# Mutating a minibinder against a polyketide cyclase family protein

The target is a Propionibacteriaceae polyketide cyclase / dehydrase and lipid transport protein, or a domain of it.

Target sequence: MYRLSVDVWSPASPEQIWDVLLDWRGQHRWIPFTSVEVVEGTGYDVGDRVLAVSRPGPGRRQRGLVDRMRLTRVIPGHLLEVEHLGPQFRGRGEFKLVVAEGPSCTGTTIRCTEDVTGPLLVVRAAALAGPVVRPLLARSLRTLSEVALRSSTPGAAGRAS

Starting binder sequence: EEEEDLKDLAAALQQFVAQVEALREDSSDEEEEEAVDDLVESLLQFALKVLSNNGNVAFFFLF

Structure prediction before any mutation:
Amino acid sequence: MYRLSVDVWSPASPEQIWDVLLDWRGQHRWIPFTSVEVVEGTGYDVGDRVLAVSRPGPGRRQRGLVDRMRLTRVIPGHLLEVEHLGPQFRGRGEFKLVVAEGPSCTGTTIRCTEDVTGPLLVVRAAALAGPVVRPLLARSLRTLSEVALRSSTPGAAGRAS
Amino acid sequence: EEEEDLKDLAAALQQFVAQVEALREDSSDEEEEEAVDDLVESLLQFALKVLSNNGNVAFFFLF
């Protein structure tokens, strides 16, 4: 198993971030070249299934990454956990939202944790990819924060307190 | 700052490519190699887009 975890602070409230996080079809707003569809259930409940396909390559004709997910924990405004079912990799993903003081206001720490459990060669590759994945994931979480702020009620930073 | 982050990303990407090539040569499982190939290609494309856009493009969901 390889574990990677990244924290980003946001001036948005946990509720603002949660609304964007669970908007599966809108995920391309903070993870480009990615389409996400709820394939079983509503997308908000434990046991529901979500399919993500990422094709960041030229022409969108490359195979890309296919990520079949099942929701395993859902605590609104606080915790989203998914199981990654393959085909390229298996594991666990978690988003945790914690109210936290920042430089300008009370906001939210967004923690993303990814556990890669298999297949074995993919686990080893993921471990080598860590120095590349970490800064890219941090940028995605910062964009998630920006989307949450744009999608909420009027006002600047701190309006979600 | 931003420039230092992009330089670090570029260096990390070069090192990753070299290390994963050695890893793949050590494997005989064709299905696992295809999964690694998909991971490597996608990660390269995400990273290259960040580098070419001076860090203005949000990425990534690998896992």
């Amino acid at each position: 198993m390889y574990r990677l975890s990244v924290d980003v602070w946001s001036p948005a409230s946990p509720e603002q971030i949660w609304d964007v996080l669970l908007d599966w079809r809108g995920q391309h707003r903070w993870i480009p070249f990615t389409s996400v569809e709820v394939v079983e259930g509503t997308g908000y409940d434990v046991g529901d299934r979500v399919l993500a396909v990422s094709r960041p390559g030229p022409g969108r004709r490359q195979r890309g990454l296919v990520d079949r997910m099942r929701l395993t924990r859902v605590i609104p405004g606080h915790l989203l956990e998914v199981e990654h079912l393959g085909p390229q990799f298996r594991g666990r993903g978690e988003f945790k939202l914690v109210v936290a003081e920042g430089p300008s206001c009370t906001g939210t720490t967004i923690r993303c944790t990814e556990d890669v459990t298999g297949p074995l060669l993919v686990v080893r590759a993921a471990a080598l990819a860590g120095p590349v994945v970490r800064p890219l994931l941090a940028r995605s979480l910062r964009t998630l924060s920006e989307v949450a702020l744009r999608s909420s009620t009027p006002g600047a930073a701190g309006r979600a307190s | 700052e931003e420039e230092e982050d992009l330089k670090d990303l570029a260096a990390a990407l070069q090192q990753f490519v070299a290390q994963v090539e050695a890893l793949r040569e050590d494997s005989s499982d064709e299905e696992e190699e295809e999964a690694v190939d998909d991971l490597v290609e996608s990660l390269l494309q995400f990273a290259l887009k960040v580098l070419s856009n001076n860090g203005n493009v949000a990425f990534f969901f690998l896992f």

The site combined a largely hydrophobic helical stretch of the target, from L120 to R142, with loops carrying F33, P56, R60, R61 and Q88. The binder met it mainly through its first two helices. All structures and binding effects described here come from computation, not experiment.

Each trial mutated the reference, the best binder up to that point.

## Trial 1: E to D at position 32, Q to V at 45, F to S at 46, A to G at 58

Binder E32 touched target P119 and L121, hydrogen bonding to the latter's backbone. Q45 lay along target P56 to P58, F46 met target F33, S54 and P56, and A58 was peripheral.

Binding was predicted to worsen. The hydrogen bond disappeared, valine reached only target P56, and serine gave up the ring's packing. Any of these losses could have mattered.

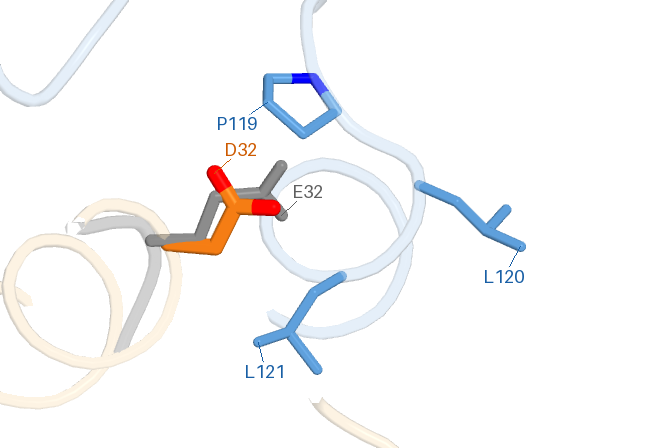
E to D at position 32 near target P119 to L121, with the old side chain gray, the new orange and the target blue. These views use one predicted model apiece and draw its polar contacts as dashes; the text goes by what most predictions agree on, which may be fewer bonds.

## Trial 2: E to T at position 2, S to M at 42, A to T at 47, F to I at 59

Binder E2 had no steady partner, S42 touched target P56 and L65, A47 grazed target V132 and L136, and F59 rested on target P32 and F33.

The set was predicted to favor binding and became the reference. Methionine kept target L65, a plausible hydrophobic match, while binder L9 gained target P135. Yet position 59 lost its contacts, so the improvement has no obvious single explanation.

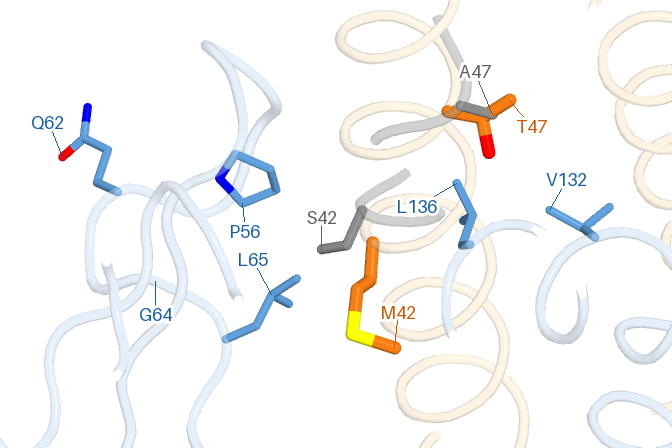
S to M at position 42 and A to T at 47, near target P56, L65, V132 and L136.

## Trial 3: L to M at position 13, E to I at 32

Binder L13 brushed target V132, and E32 lay against target P119 and L121.

The computed verdict on binding was strongly unfavorable. No reliable complex emerged, leaving the cause unclear.

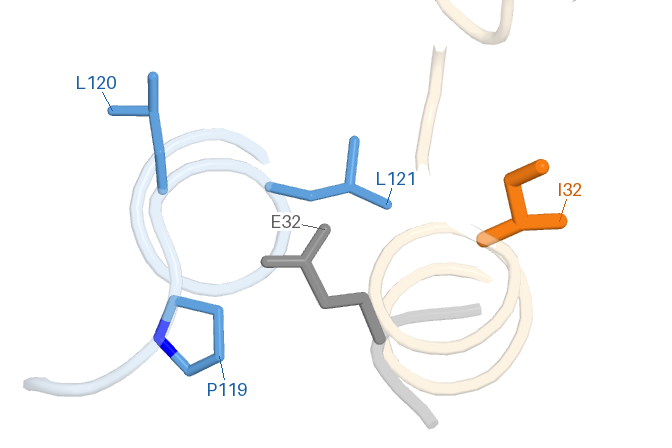
E to I at position 32, overlaid on the reference pose beside target P119 to L121.

## Trial 4: E to Q at position 1, E to V at 41, L to Y at 43, N to S at 54

Binder E1 formed salt bridges with target R139 and R142, and L43 touched target A129, V132 and V133. E41 and N54 made only glancing contacts.

Predicted binding worsened sharply. Glutamine lost both bridges, tyrosine lost target V132, and binder D38 lost its bridge to target R61. Removing two acids near arginines may have hurt, as may crowding by tyrosine.

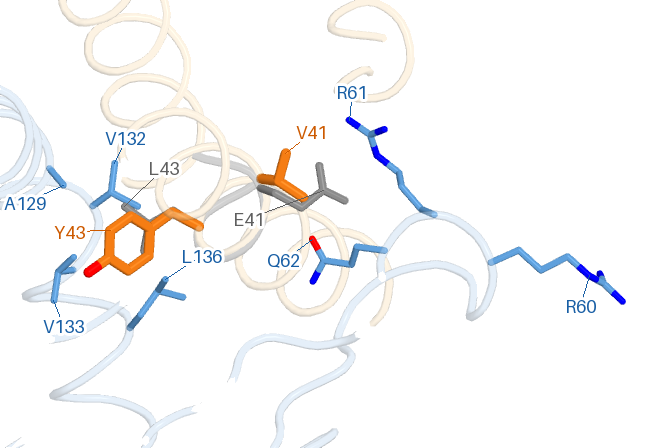
L to Y at position 43 and E to V at 41, near target R60, R61, A129, V132 and V133.

## Trial 5: E to K at position 32, D to K at 37, T to V at 47, N to D at 53

Binder E32 touched target P119 and L121, D37 grazed target R61, T47 grazed target V132 and L136, and N53 was free.

These mutations were unfavorable for predicted binding. Aspartate bridged to target R139 and valine met target L136, but the binder shifted and position 32 lost target L121. Two new lysines probably suited this arginine-rich site poorly.

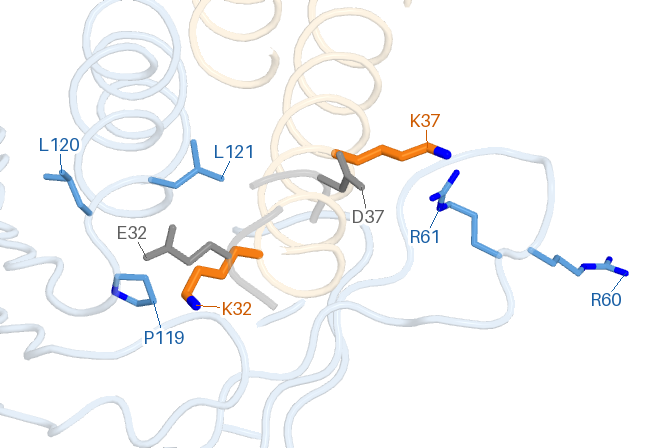
E to K at position 32 and D to K at 37, near target R60, R61 and P119 to L121.

## Trial 6: L to Q at position 13, Q to G at 19, D to E at 38, T to L at 47

Binder D38 bridged to target R61 and hydrogen bonded to target Q88, while Q19 touched target L128. L13 and T47 both skimmed target V132.

The predicted effect on binding was a large loss, with no dependable pose. Glycine may have destabilized the first helix, or the longer acid may have misfitted its partners.

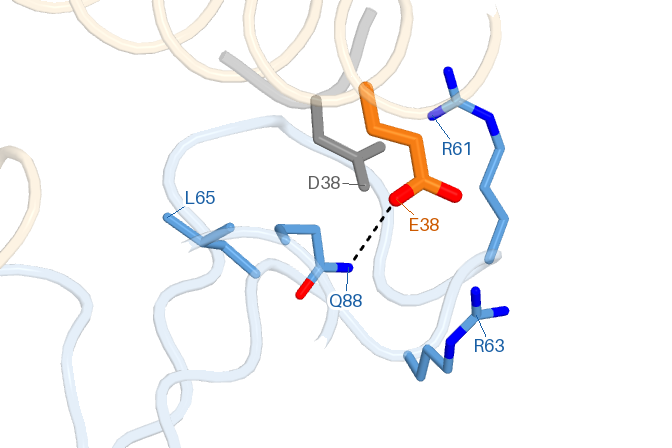
D to E at position 38 near target R61, R63, L65 and Q88.

## Trial 7: E to R at position 1, L to F at 23

Binder E1 paired with target R139 and R142, and L23 nestled among target L121, R124, A125 and L128.

Modelled binding became much worse. Arginine found no steady partner, phenylalanine kept only target L121 and R124, and the binder moved. Charge repulsion and an oversized ring are both plausible causes.

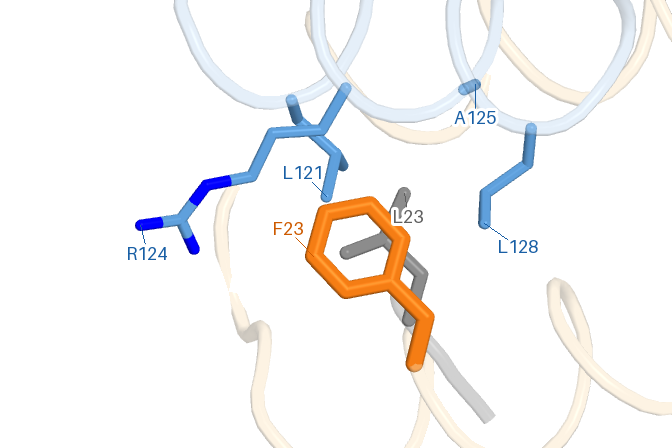
L to F at position 23 among target L121, R124, A125 and L128.

## Trial 8: A to W at position 12, E to Y at 32, Q to S at 45, N to L at 54

Binder A12 touched target P131, E32 target P119 and L121, and Q45 target P56 and G57. N54 grazed target R139.

The combination was predicted to be highly unfavorable for binding, and its placement was uncertain. Tryptophan may have been too large for a space that held alanine.

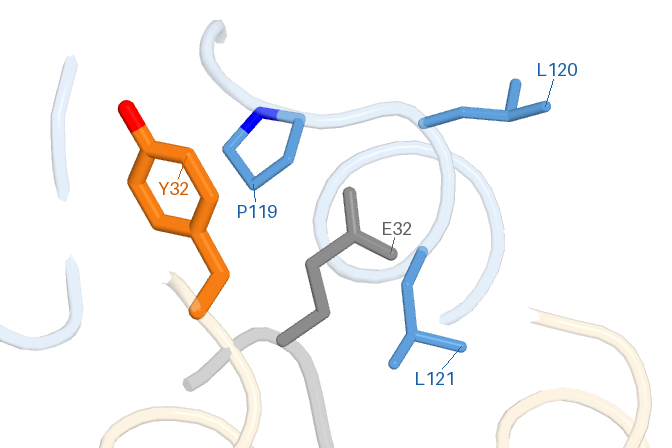
E to Y at position 32 near target P119 to L121.

## Trial 9: E to L at position 32, E to R at 33, V to T at 36, D to L at 37

Binder E32 and V36 both met target L121, with V36 also covering target V122 and A125. E33 and D37 made marginal contacts.

The computed call on binding was strongly negative, and no credible arrangement appeared. Losing three acids and putting a hydroxyl on a hydrophobic patch could each have contributed.

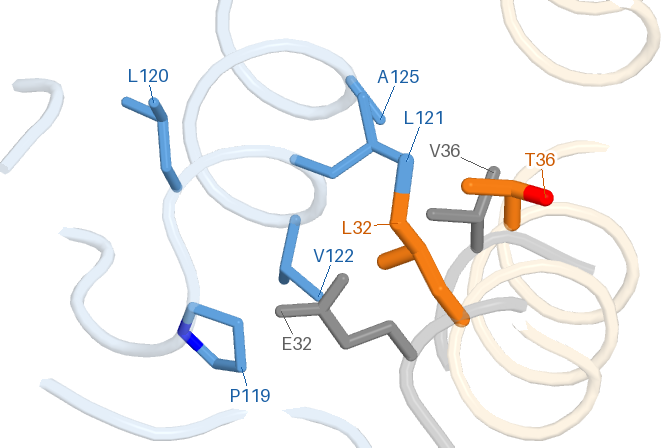
E to L at position 32 and V to T at 36, near target P119 to V122 and A125.

## Trial 10: L to I at position 23, E to R at 32, V to I at 36, K to Y at 49

Binder L23, E32 and V36 clustered around target L121, while K49 touched target F33.

Binding was expected to weaken. Position 23 kept its partners and tyrosine added target P32, but position 32 lost target L121, position 36 lost target V122, and binder F46 lost target S54 and P56. These losses apparently outweighed the gains.

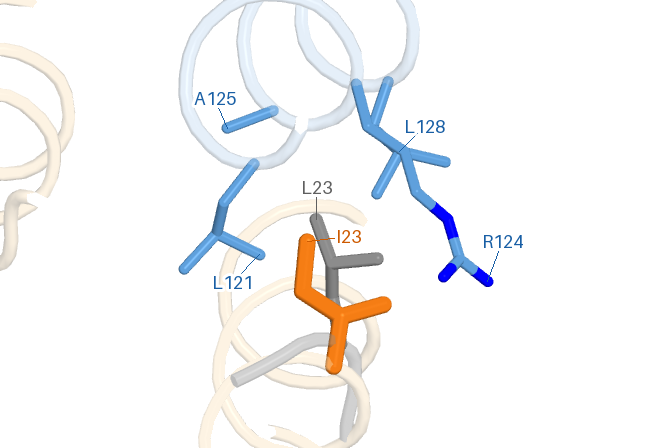
L to I at position 23 among target L121, R124, A125 and L128.

## Trial 11: E to W at position 1, D to E at 37

Binder E1 bridged to target R139 and R142, and D37 brushed target R61.

The pair was very unfavorable for predicted binding. Tryptophan lay against target P135 and R139 without the bridges, and position 37 lost contact. Every replacement of E1 had accompanied a large decline, suggesting that its charge mattered.

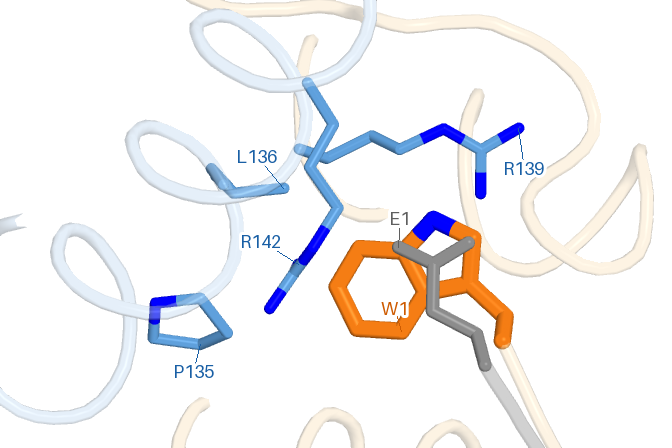
E to W at position 1 near target P135, L136, R139 and R142.

## Trial 12: A to V at position 12, L to A at 23, D to L at 37, T to V at 47

Binder A12 touched target P131, and L23 spanned target L121 to L128. D37 and T47 made light contacts.

The prediction for binding was far poorer, with no trustworthy pose. Trimming leucine probably removed useful packing, though this was not isolated.

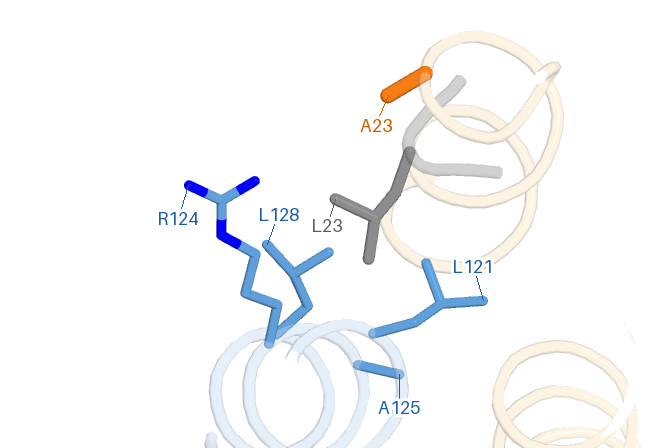
L to A at position 23, overlaid on the reference pose among target L121, R124, A125 and L128.

## Trial 13: L to Q at position 9, L to Y at 23, Q to H at 45, V to A at 50

Binder L9, L23 and V50 lined the target's helical stretch, near V132, L121 and L136 respectively. Q45 touched target P56 and G57.

Predicted binding fell steeply, and the complex was unresolved. Disturbing three aliphatic contacts together may explain this.

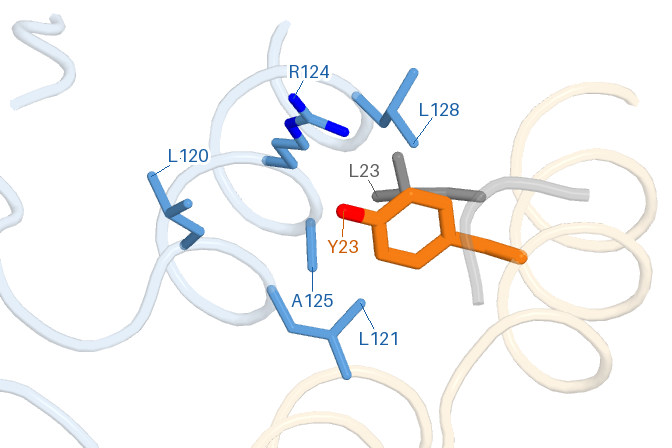
L to Y at position 23 near target L121, R124, A125 and L128.

## Trial 14: L to F at position 9, L to W at 23, V to Y at 36, K to F at 49

Binder L9 touched target V132 and P135, L23 and V36 shared target L121 and A125, and K49 met target F33.

These aromatics were predicted to be strongly unfavorable for binding. The binder could not be placed reliably, perhaps because the rings crowded surfaces suited to smaller side chains.

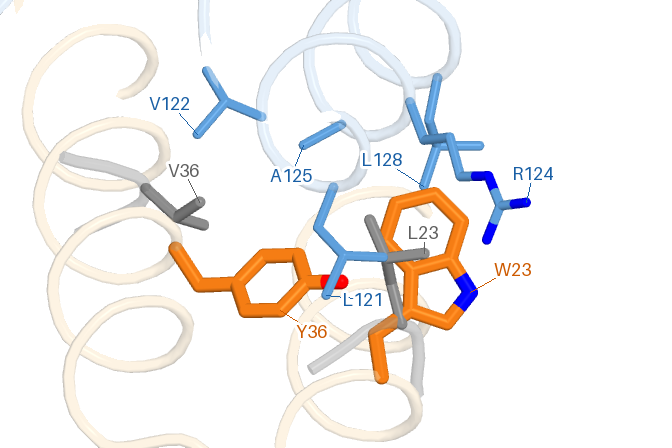
L to W at position 23 and V to Y at 36, near target L121, V122, A125 and L128.

## Trial 15: Q to M at position 19, E to Y at 32

Binder Q19 touched target L128, and E32 touched target P119 and L121.

The computed assessment of binding was much worse, without a convincing pose. Every replacement of E32 had accompanied a decline, although none was tested alone.

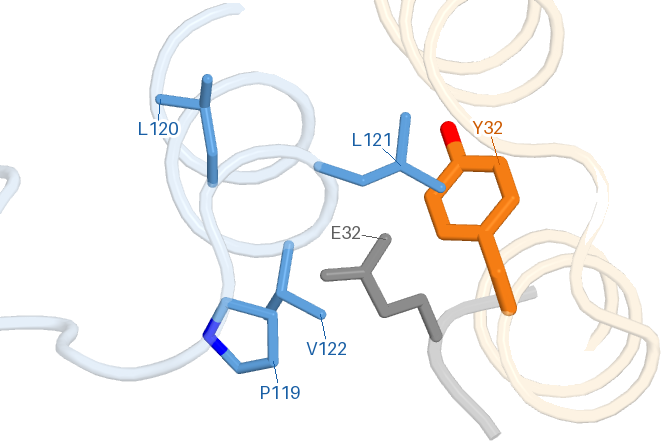
E to Y at position 32, overlaid on the reference pose beside target P119 to V122.

## Trial 16: L to A at position 23, V to L at 36, F to Y at 46, K to R at 49

Binder L23 and V36 covered the patch around target L121, F46 touched target S54 and P56, and K49 touched target F33.

Modelled binding worsened. Tyrosine hydrogen bonded to target T34 and S54, and arginine to the backbone of target P56. However, alanine only grazed target L121, leucine missed target V122, and the binder shifted. The new bonds apparently could not repay the lost packing.

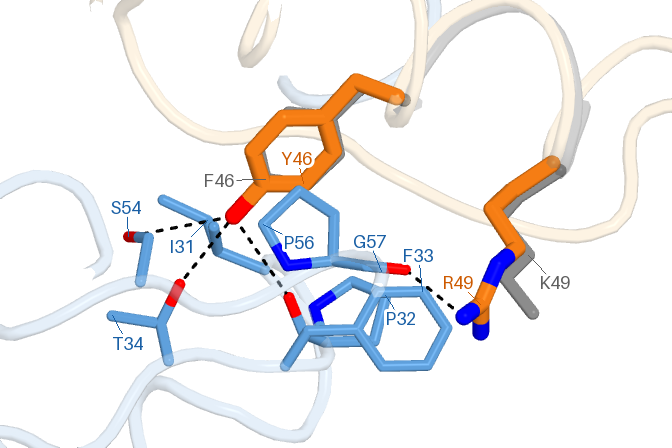
F to Y at position 46 and K to R at 49, near target F33, T34, S54 and P56.

## Trial 17: A to I at position 35, D to Q at 37

Binder A35 scarcely reached target V122, and D37 scarcely reached target R61.

The pair was favorable for predicted binding and became the reference. Isoleucine settled against target Q88 and V122, and glutamine against target R60. Binder M42 gained target P56, and T47 gained target V132. Longer side chains probably filled unused space, though neither mutation can be credited alone.

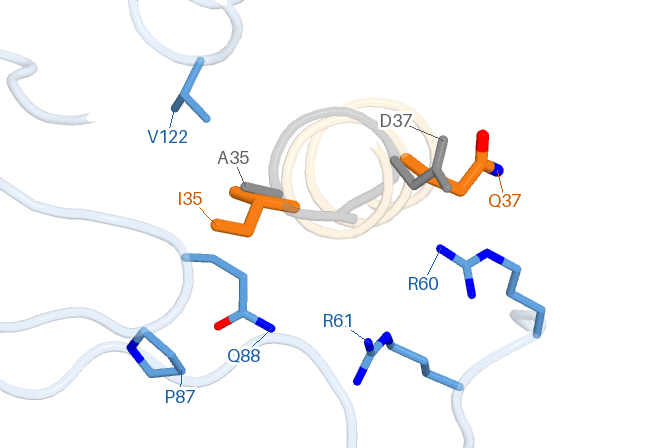
A to I at position 35 and D to Q at 37, near target R60, R61, Q88 and V122.

## Trial 18: F to V at position 16, D to W at 38

Binder F16 touched target L128 and A129. D38 bridged to target R60 and R61 and hydrogen bonded to target Q88.

The predicted call on binding was unfavorable. Valine kept both partners and added target V132, while tryptophan reached target S54, P56, G64 and L65 in a shifted pose. The extra packing seemingly did not replace the acid's polar network.

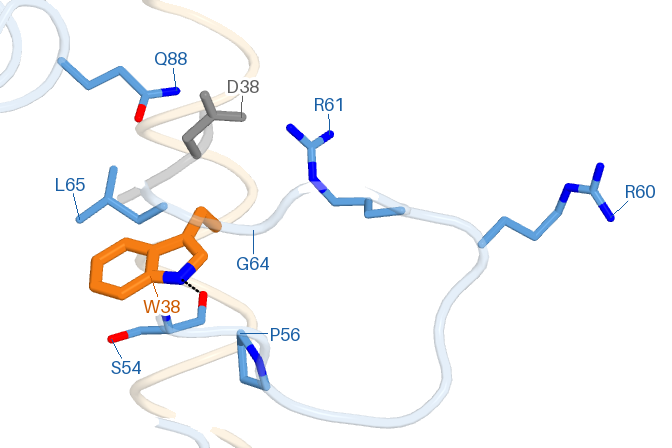
D to W at position 38 near target S54, P56, R60, R61, L65 and Q88.

## What the target wants

The best design combined the mutations of trials 2 and 17. It was predicted to bind far better than the start, with a confidently modelled interface.

Final binder sequence: ETEEDLKDLAAALQQFVAQVEALREDSSDEEEEEIVQDLVEMLLQFTLKVLSNNGNVAIFFLF

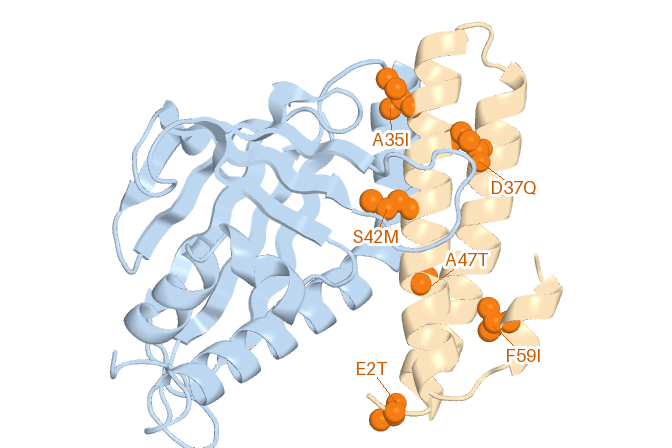
The final complex, with the target pale blue, the binder pale orange and mutated side chains as orange spheres.

The predictions favored hydrophobic binder residues along the target's helical stretch: L9, A12, F16, L23, V36, L43 and V50. Against the target's loops, they favored binder I35, Q37, M42 and F46. They also favored keeping acids at binder positions 1 and 38, opposite target arginines, and glutamate at 32 beside target P119 and L121.

The predictions argued against replacing those acids, shrinking binder L23 or F46, or putting aromatics at positions 23, 36 and 43. Because mutations always came in groups, each preference remains an inference.